Designing a minibinder against a Cytophagales nucleotidyl transferase domain protein

The target is a polymerase nucleotidyl transferase domain-containing protein from Cytophagales.

Target sequence: MIELNPRGLITPNYNIPATMTELESLFVKGAESPKRYQLFDCYKLYTESLATILAGEPFVQWVDGSFTTRELNPGDIDVVSFINFDSVERSAKELQSFKYPDSLLHGVDAYIVKVYPKDHQLFALYAGDRAYWMDKFSKTTRNKRGIVYPKGFLEITISGS

Starting minibinder: SLSPPFQDFIPASQGVVEELAAQGLFEELYDFLNRRREAFREPGQTAAFARIRARADALRRQQ

Predicted starting complex, target first:
């Protein structure tokens, strides 16, 4: 179950396992802002297109940004897809538009991290990139008073079909 | 001041430097440092990045 603190931020401040249905139920259904419906539709289409390119291979997403808060009018939805390195390399051409800045054409602020297994010579690179996104997604941006708050974010496993 | 997730990011970044340098993968190592430099914005964080970069430079000179 996704828990929100009194500031409207997900808690605890790490990657919280969730489903796309839970994301929709908490942050989209009944929203007064048409922007939330638009952002979710963009995210859903982005993810379905990505899954098609990957021929149904499962992957993990981290979903963040003001969209995953109680903010009335979020500006964007931030997505990091963790995809097996050889799948990324095999589909590099098709994945070109699924990474920032071109991902903005899909309506999402999106990134792809290559997942290397622990015995791969580039495993440390994956571990470094994962730690980067863990840090970036586990806190708010700095507000007008210079304050940053800890927050959680969602981890959604995308199963192929 | 450093948040707990950033405290974990520092040793992970050091691990990139040490592991990739040991394998001679300096292009990949410096690409990582260039992509992640902007995360080190606070004064203590910029000092940490400077130390990580200096370690990478020292390892490159040893090769």
């Amino acid at each position: 179950m996704i828990e929100l603190n009194p500031r409207g931020l997900i808690t605890p401040n790490y990657n919280i396992p969730a489903t796309m249905t839970e994301l929709e139920s908490l942050f989209v259904k009944g929203a007064e802002s048409p922007k939330r419906y638009q952002l979710f539709d963009c995210y859903k289409l982005y993810t379905e297109s990505l899954a098609t390119i990957l021929a149904g291979e499962p992957f993990v997403q981290w979903v963040d940004g003001s969209f995953t808060t109680r903010e009335l009018n979020p500006g964007d939805i931030d997505v990091v897809s963790f995809i097996n390195f050889d799948s990324v390399e095999r589909s590099a051409k098709e994945l070109q538009s699924f990474k920032y800045p071109d991902s903005l054409l899909h309506g999402v602020d999106a990134y792809i991290v290559k997942v290397y297994p622990k015995d791969h010579q580039l495993f440390a690179l994956y571990a470094g990139d994962r730690a980067y996104w863990m840090d970036k997604f586990s806190k708010t941006t700095r507000n007008k008073r210079g304050i940053v708050y800890p927050k959680g974010f969602l981890e959604i496993t995308i199963s192929g079909s | 001041s450093l948040s707990p997730p950033f405290q974990d990011f520092i040793p992970a970044s050091q691990g990139v430097v040490e592991e990739l340098a040991a394998q001679g993968l300096f292009e990949e190592l410096y690409d990582f440092l260039n992509r992640r430099r902007e995360a080190f914005r606070e004064p203590g964080q910029t000092a940490a990045f400077a130390r990580i970069r200096a370690r990478a430079d020292a390892l490159r000179r040893q090769q």

All structures here are computed, and every effect on binding is an estimate drawn from them that no experiment has checked.

What happens if we begin with S13→V, in the binder's first helix? The candidate is about as likely to bind as the starting design, by the model. Neither serine nor valine makes lasting contact with the target, so the extra hydrophobic surface presumably has nothing to meet. The starting design remains the current lead.

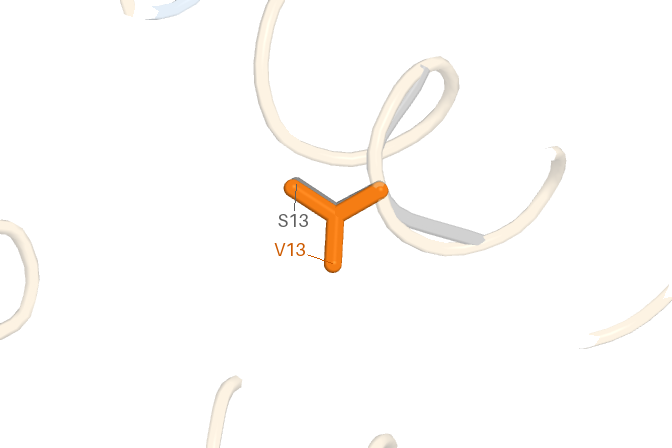
S13→V, with no target residue near enough to draw; close-ups show the old side chain in gray, the new one in orange and target residues in blue. Only one of the repeated predictions is pictured each time, with dashes for its possible hydrogen bonds; the text follows the consensus of the predictions, so the two can differ.

What about V16→L/E42→A, one swap in each helix? This pair is expected to reduce affinity sharply and is dropped. V16 rests against the target's L125, and the larger leucine also reaches A124. Alanine gives up E42's salt bridge to the target's R142, while the binder's F6 loses its hold on target D135. Crowding, the missing charge or both could be responsible.

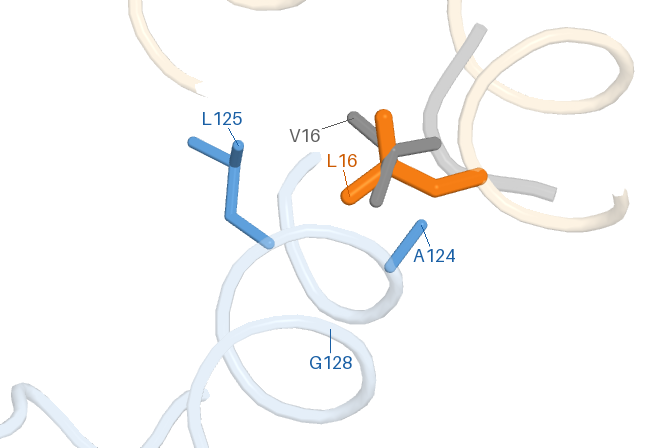
V16→L beside the target's A124, L125 and G128.

Can methionine stand in for arginine with R36→M, in the second helix? The candidate underperforms badly in silico, so arginine stays. R36 both lies against the target's Y132 and forms a salt bridge with its D129. Methionine keeps only the ring contact, and the binder's E38 also loses its hydrogen bond to Y132. A long nonpolar chain apparently cannot replace the positive charge here.

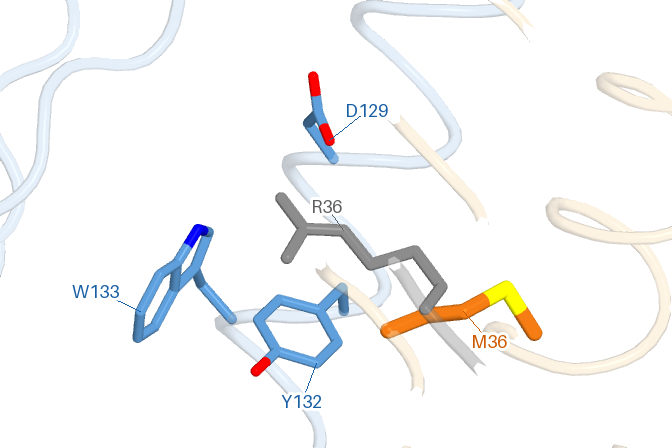
R36→M among the target's D129, Y132 and W133.

How does the binder take to E19→N/E42→V? By the model, it becomes far less likely to bind, and the current lead stands. E19 had leaned on the target's A124, and E42 had paired with R142. The candidate cannot be placed reliably on the target, so we have no new contacts to compare and cannot divide the blame.

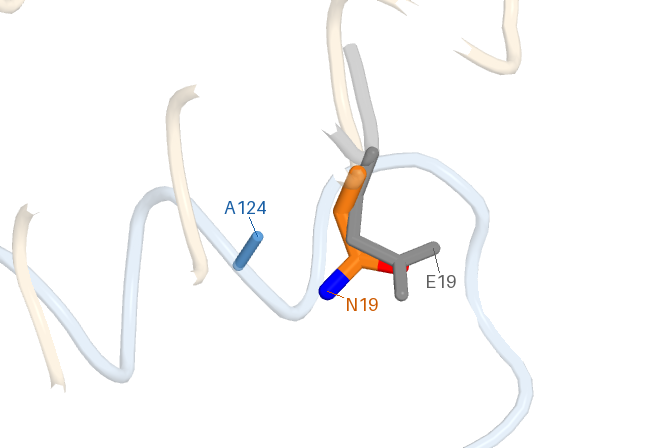
E19→N near the target's A124.

And if position 19 changes alone, with E19→S? A large loss of affinity is expected, and the swap is discarded. Serine only grazes the target's Q121 and A124, and the binder's F6 again lets go of D135. Glutamate has no salt bridge here, so its value may lie in its length, with enough carbon chain to lie against A124. That would also fit the candidate carrying the shorter asparagine.

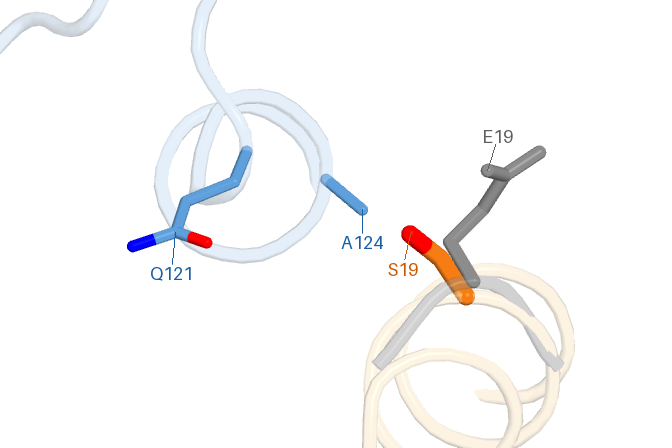
E19→S with the target's Q121 and A124.

What comes of P5→Q/D8→E, early in the first helix? This candidate outperforms the starting design in silico and becomes the current lead, carrying both swaps forward. Proline touched only the target's D135. Glutamine extends across M134, D135 and S138, and its amide forms a hydrogen bond with the backbone of target N13. E8 brushes the target's A131, where D8 had no lasting partner, and the binder's L20 now meets target L122. Q5 looks the likelier contributor, although the swaps arrive together.

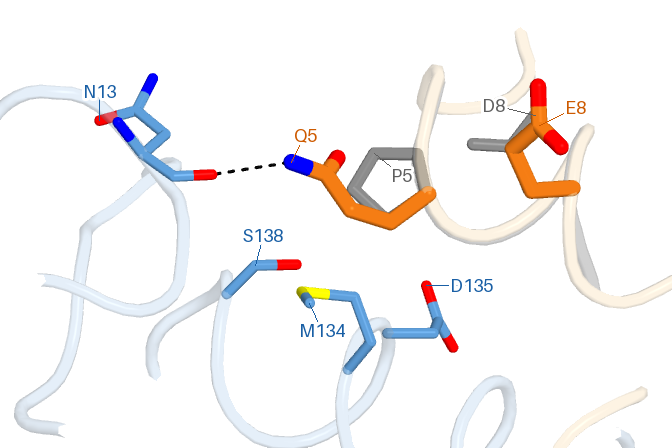
P5→Q/D8→E, with the target's N13, M134, D135 and S138.

Does an aromatic ring suit the first helix at L20→Y? The model makes this candidate much less likely to bind than the current lead, which keeps its leucine. L20 makes a nonpolar contact with the target's L122, whereas the tyrosine version yields no dependable bound structure. The ring may be too bulky, but we have no new contacts to confirm it.

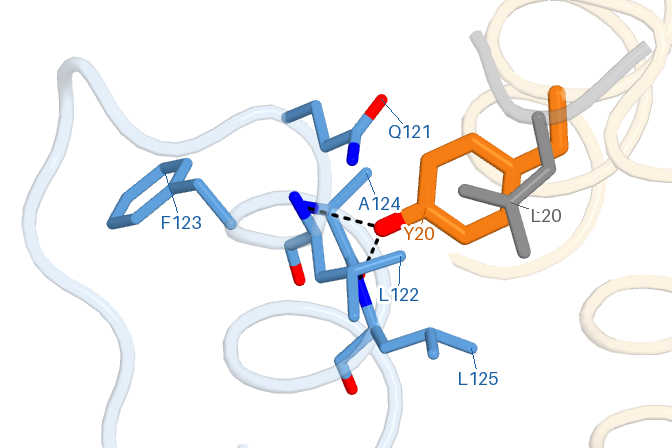
L20→Y alongside the target's Q121, L122, F123, A124 and L125.

What does P43→E do in the second helix? It is expected to enhance affinity, and this candidate takes over as the current lead. Proline had no lasting contact, while glutamate forms a salt bridge with the target's K139, despite sitting near the like-charged D135. The binder's L25 and E28 gain contact with target L122, while E38 loses its hydrogen bond to Y132 and E42 its salt bridge to R142. The new charge pair plausibly helps, as might removing a proline from a helix.

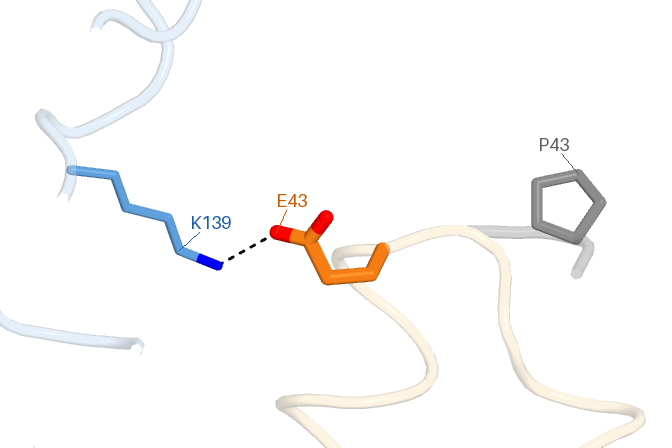
P43→E and the target's K139, with the old binder overlaid on the new pose.

Suppose we bring in two hydrophobic side chains, Q5→I/R36→W? The candidate falls far behind the current lead in silico and is set aside. Isoleucine leaves glutamine's site, including the hydrogen bond to target N13, and only skims K139 and R142. Tryptophan lies against the target's D129, Y132 and W133 and hydrogen bonds to D129, but cannot form arginine's salt bridge. The binder's F6, L20 and F32 also lose contacts. Either swap could be costly, though the result echoes R36→M.

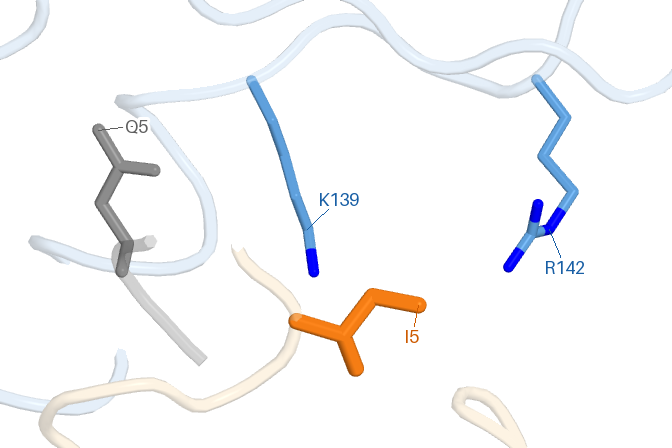
Q5→I near the target's K139 and R142, with the old binder overlaid on the new pose.

Can the first helix take a charge at F9→R? Affinity is expected to drop steeply, and phenylalanine is retained. F9 sits against the target's A131 and Y132, a methyl group and an aromatic ring that suit a nonpolar partner. With arginine, the model finds no trustworthy binding arrangement. Putting a charge on that patch is a plausible cause.

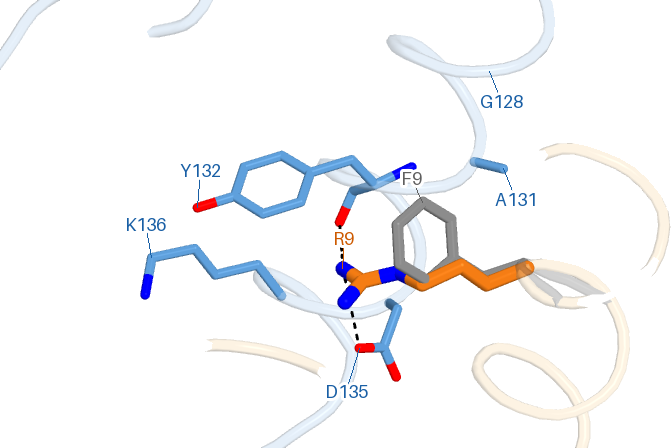
F9→R with the target's G128, A131, Y132, D135 and K136.

What if proline returns, in Q5→P/Q14→R? This candidate is less likely to bind, by the model, and neither swap is kept. Proline still touches the target's M134 and D135 but loses S138 and the hydrogen bond to N13. Binder position 14 has no lasting target contact with either side chain. That points toward Q5 as the useful residue, without ruling out an effect of R14.

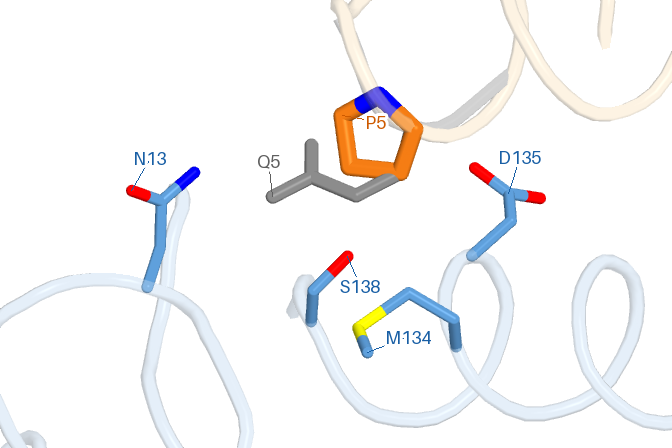
Q5→P with the target's N13, M134, D135 and S138.

Is one positive side chain as good as another in R35→K? The candidate performs about level with the current lead in silico, so R35 stays. Lysine does not maintain arginine's salt bridge to the target's D129, and the binder's E28 and F32 lose their respective contacts with L122 and D129. This bridge seems dispensable, perhaps because neighboring R36 still pairs with the same aspartate.

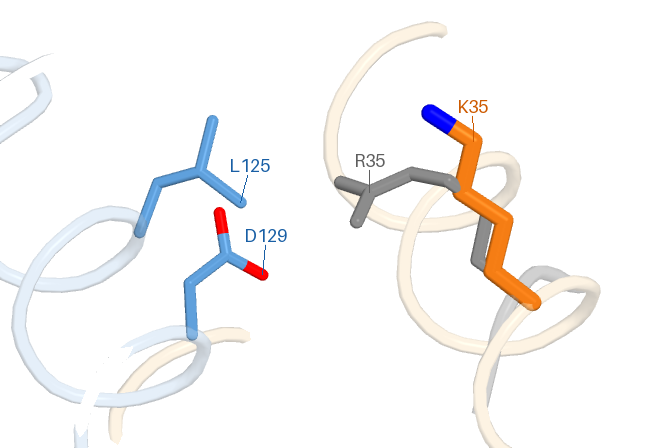
R35→K near the target's L125 and D129.

How about exchanging one ring for another with F6→H? The swap is expected to reduce affinity greatly and is not adopted. F6 lies against the target's D135 and hydrogen bonds to it through the backbone. Histidine stays against D135 and bonds to S138, but the backbone bond disappears. So do the binder's S3 hydrogen bond to D135 and Q5's contacts with N13 and D135, though F9 picks up D135 and L20 picks up L125. The smaller, more polar ring may reseat the start of the helix at its neighbors' expense.

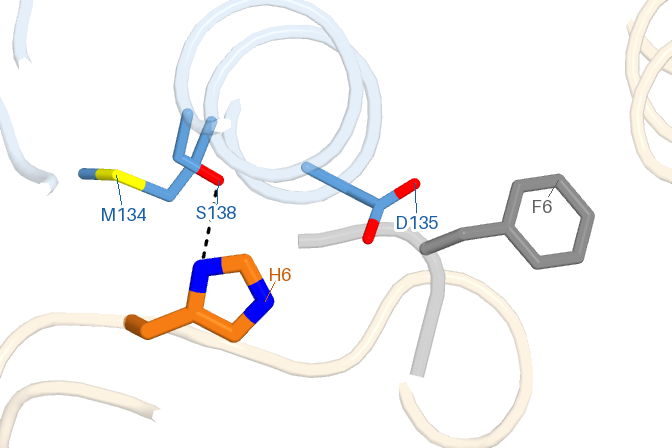
F6→H with the target's M134, D135 and S138, the old binder overlaid on the new pose.

Where does L20→N/R36→E take us? To a candidate that is far less likely to bind, by the model, so the current lead holds. No reliable complex emerges, leaving us to reason from the old contacts. Asparagine would offer a polar group to the target's nonpolar L122, and glutamate would face D129 with a like charge where arginine had a salt bridge. Either could account for the result.

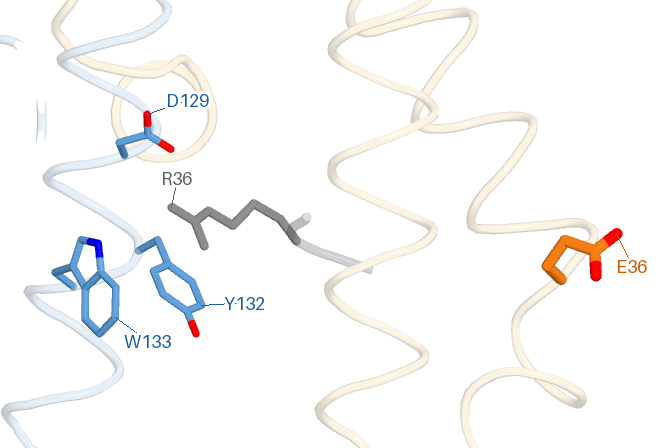
R36→E with the target's D129, Y132 and W133, the variant overlaid on the earlier design's pose.

What should we expect from E28→K/E42→W, both in the second helix? Expected affinity is essentially unchanged, and the swaps are not carried forward. Lysine touches the target's L122 as glutamate did. E42 by now only grazes R142, whereas tryptophan spreads over the target's K139, R142 and V148 and adds a backbone hydrogen bond with R142. The binder's L25 meanwhile loses L122. The contacts do not explain why this broader footprint brings no gain.

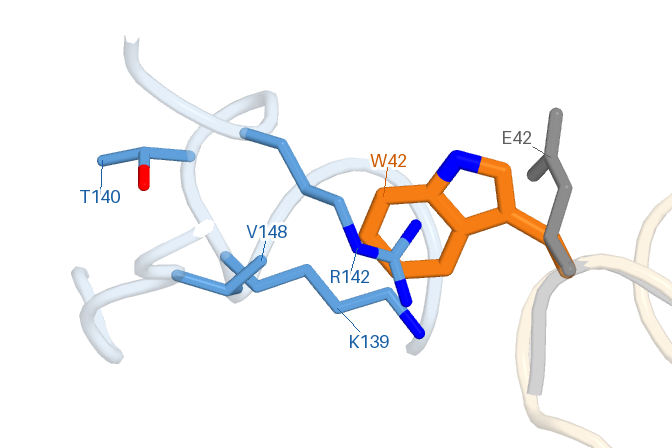
E42→W among the target's K139, T140, R142 and V148.

And what of S3→D/Q5→Y, near the binder's N-terminus? The pair underperforms the current lead in silico and is left behind. In the opening loop, S3 hydrogen bonds to the target's D135. Aspartate gains a salt bridge to K139, but loses that bond and brings a negative charge close to D135. Tyrosine preserves glutamine's contacts and also leans on target N13. Repulsion at position 3 is a reasonable suspect, though E43 tolerates a similar arrangement and tyrosine's bulk could matter too.

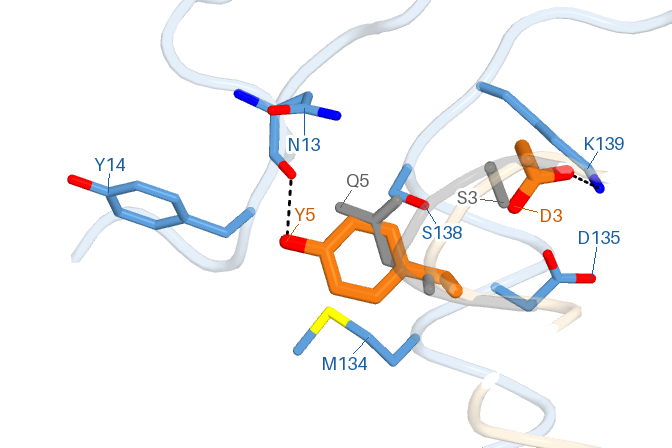
S3→D/Q5→Y with the target's N13, Y14, M134, D135, S138 and K139.

The best design overall therefore carries P5→Q/D8→E/P43→E. It far outperforms the starting design in silico, and its interface is predicted with confidence.

Final sequence: SLSPQFQEFIPASQGVVEELAAQGLFEELYDFLNRRREAFREEGQTAAFARIRARADALRRQQ

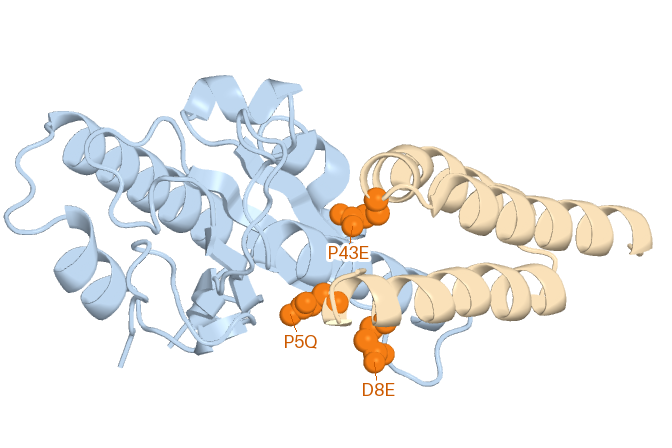
The whole final complex, with the target in pale blue, the binder in pale orange and the side chains that differ from the start as orange spheres.

So what does this target want from a binder? The predictions favor nonpolar side chains along the target helix from A124 to D135 and the loop before it: binder F9 against A131 and Y132, V16 and F32 against L125, and L20 against L122. They favor a long side chain at position 19, as glutamate provides beside A124, and arginine at 36 to serve both D129 and Y132. Around the target's D135, they favor binder S3 and F6 with their hydrogen bonds, and Q5 reaching the backbone of N13. Glutamate at 43 is preferred to proline and pairs with target K139.

The predictions argue against a charge at binder position 9, histidine at 6, tyrosine at 20, a short side chain at 19 and loss of the positive charge at 36. Positions 13 and 35 appear more forgiving, as do 28 and 42 once E43 is present. Added contacts alone are a poor guide, since the favored designs also preserve the hold that binder F6 and R36 have on the target's D135 and D129.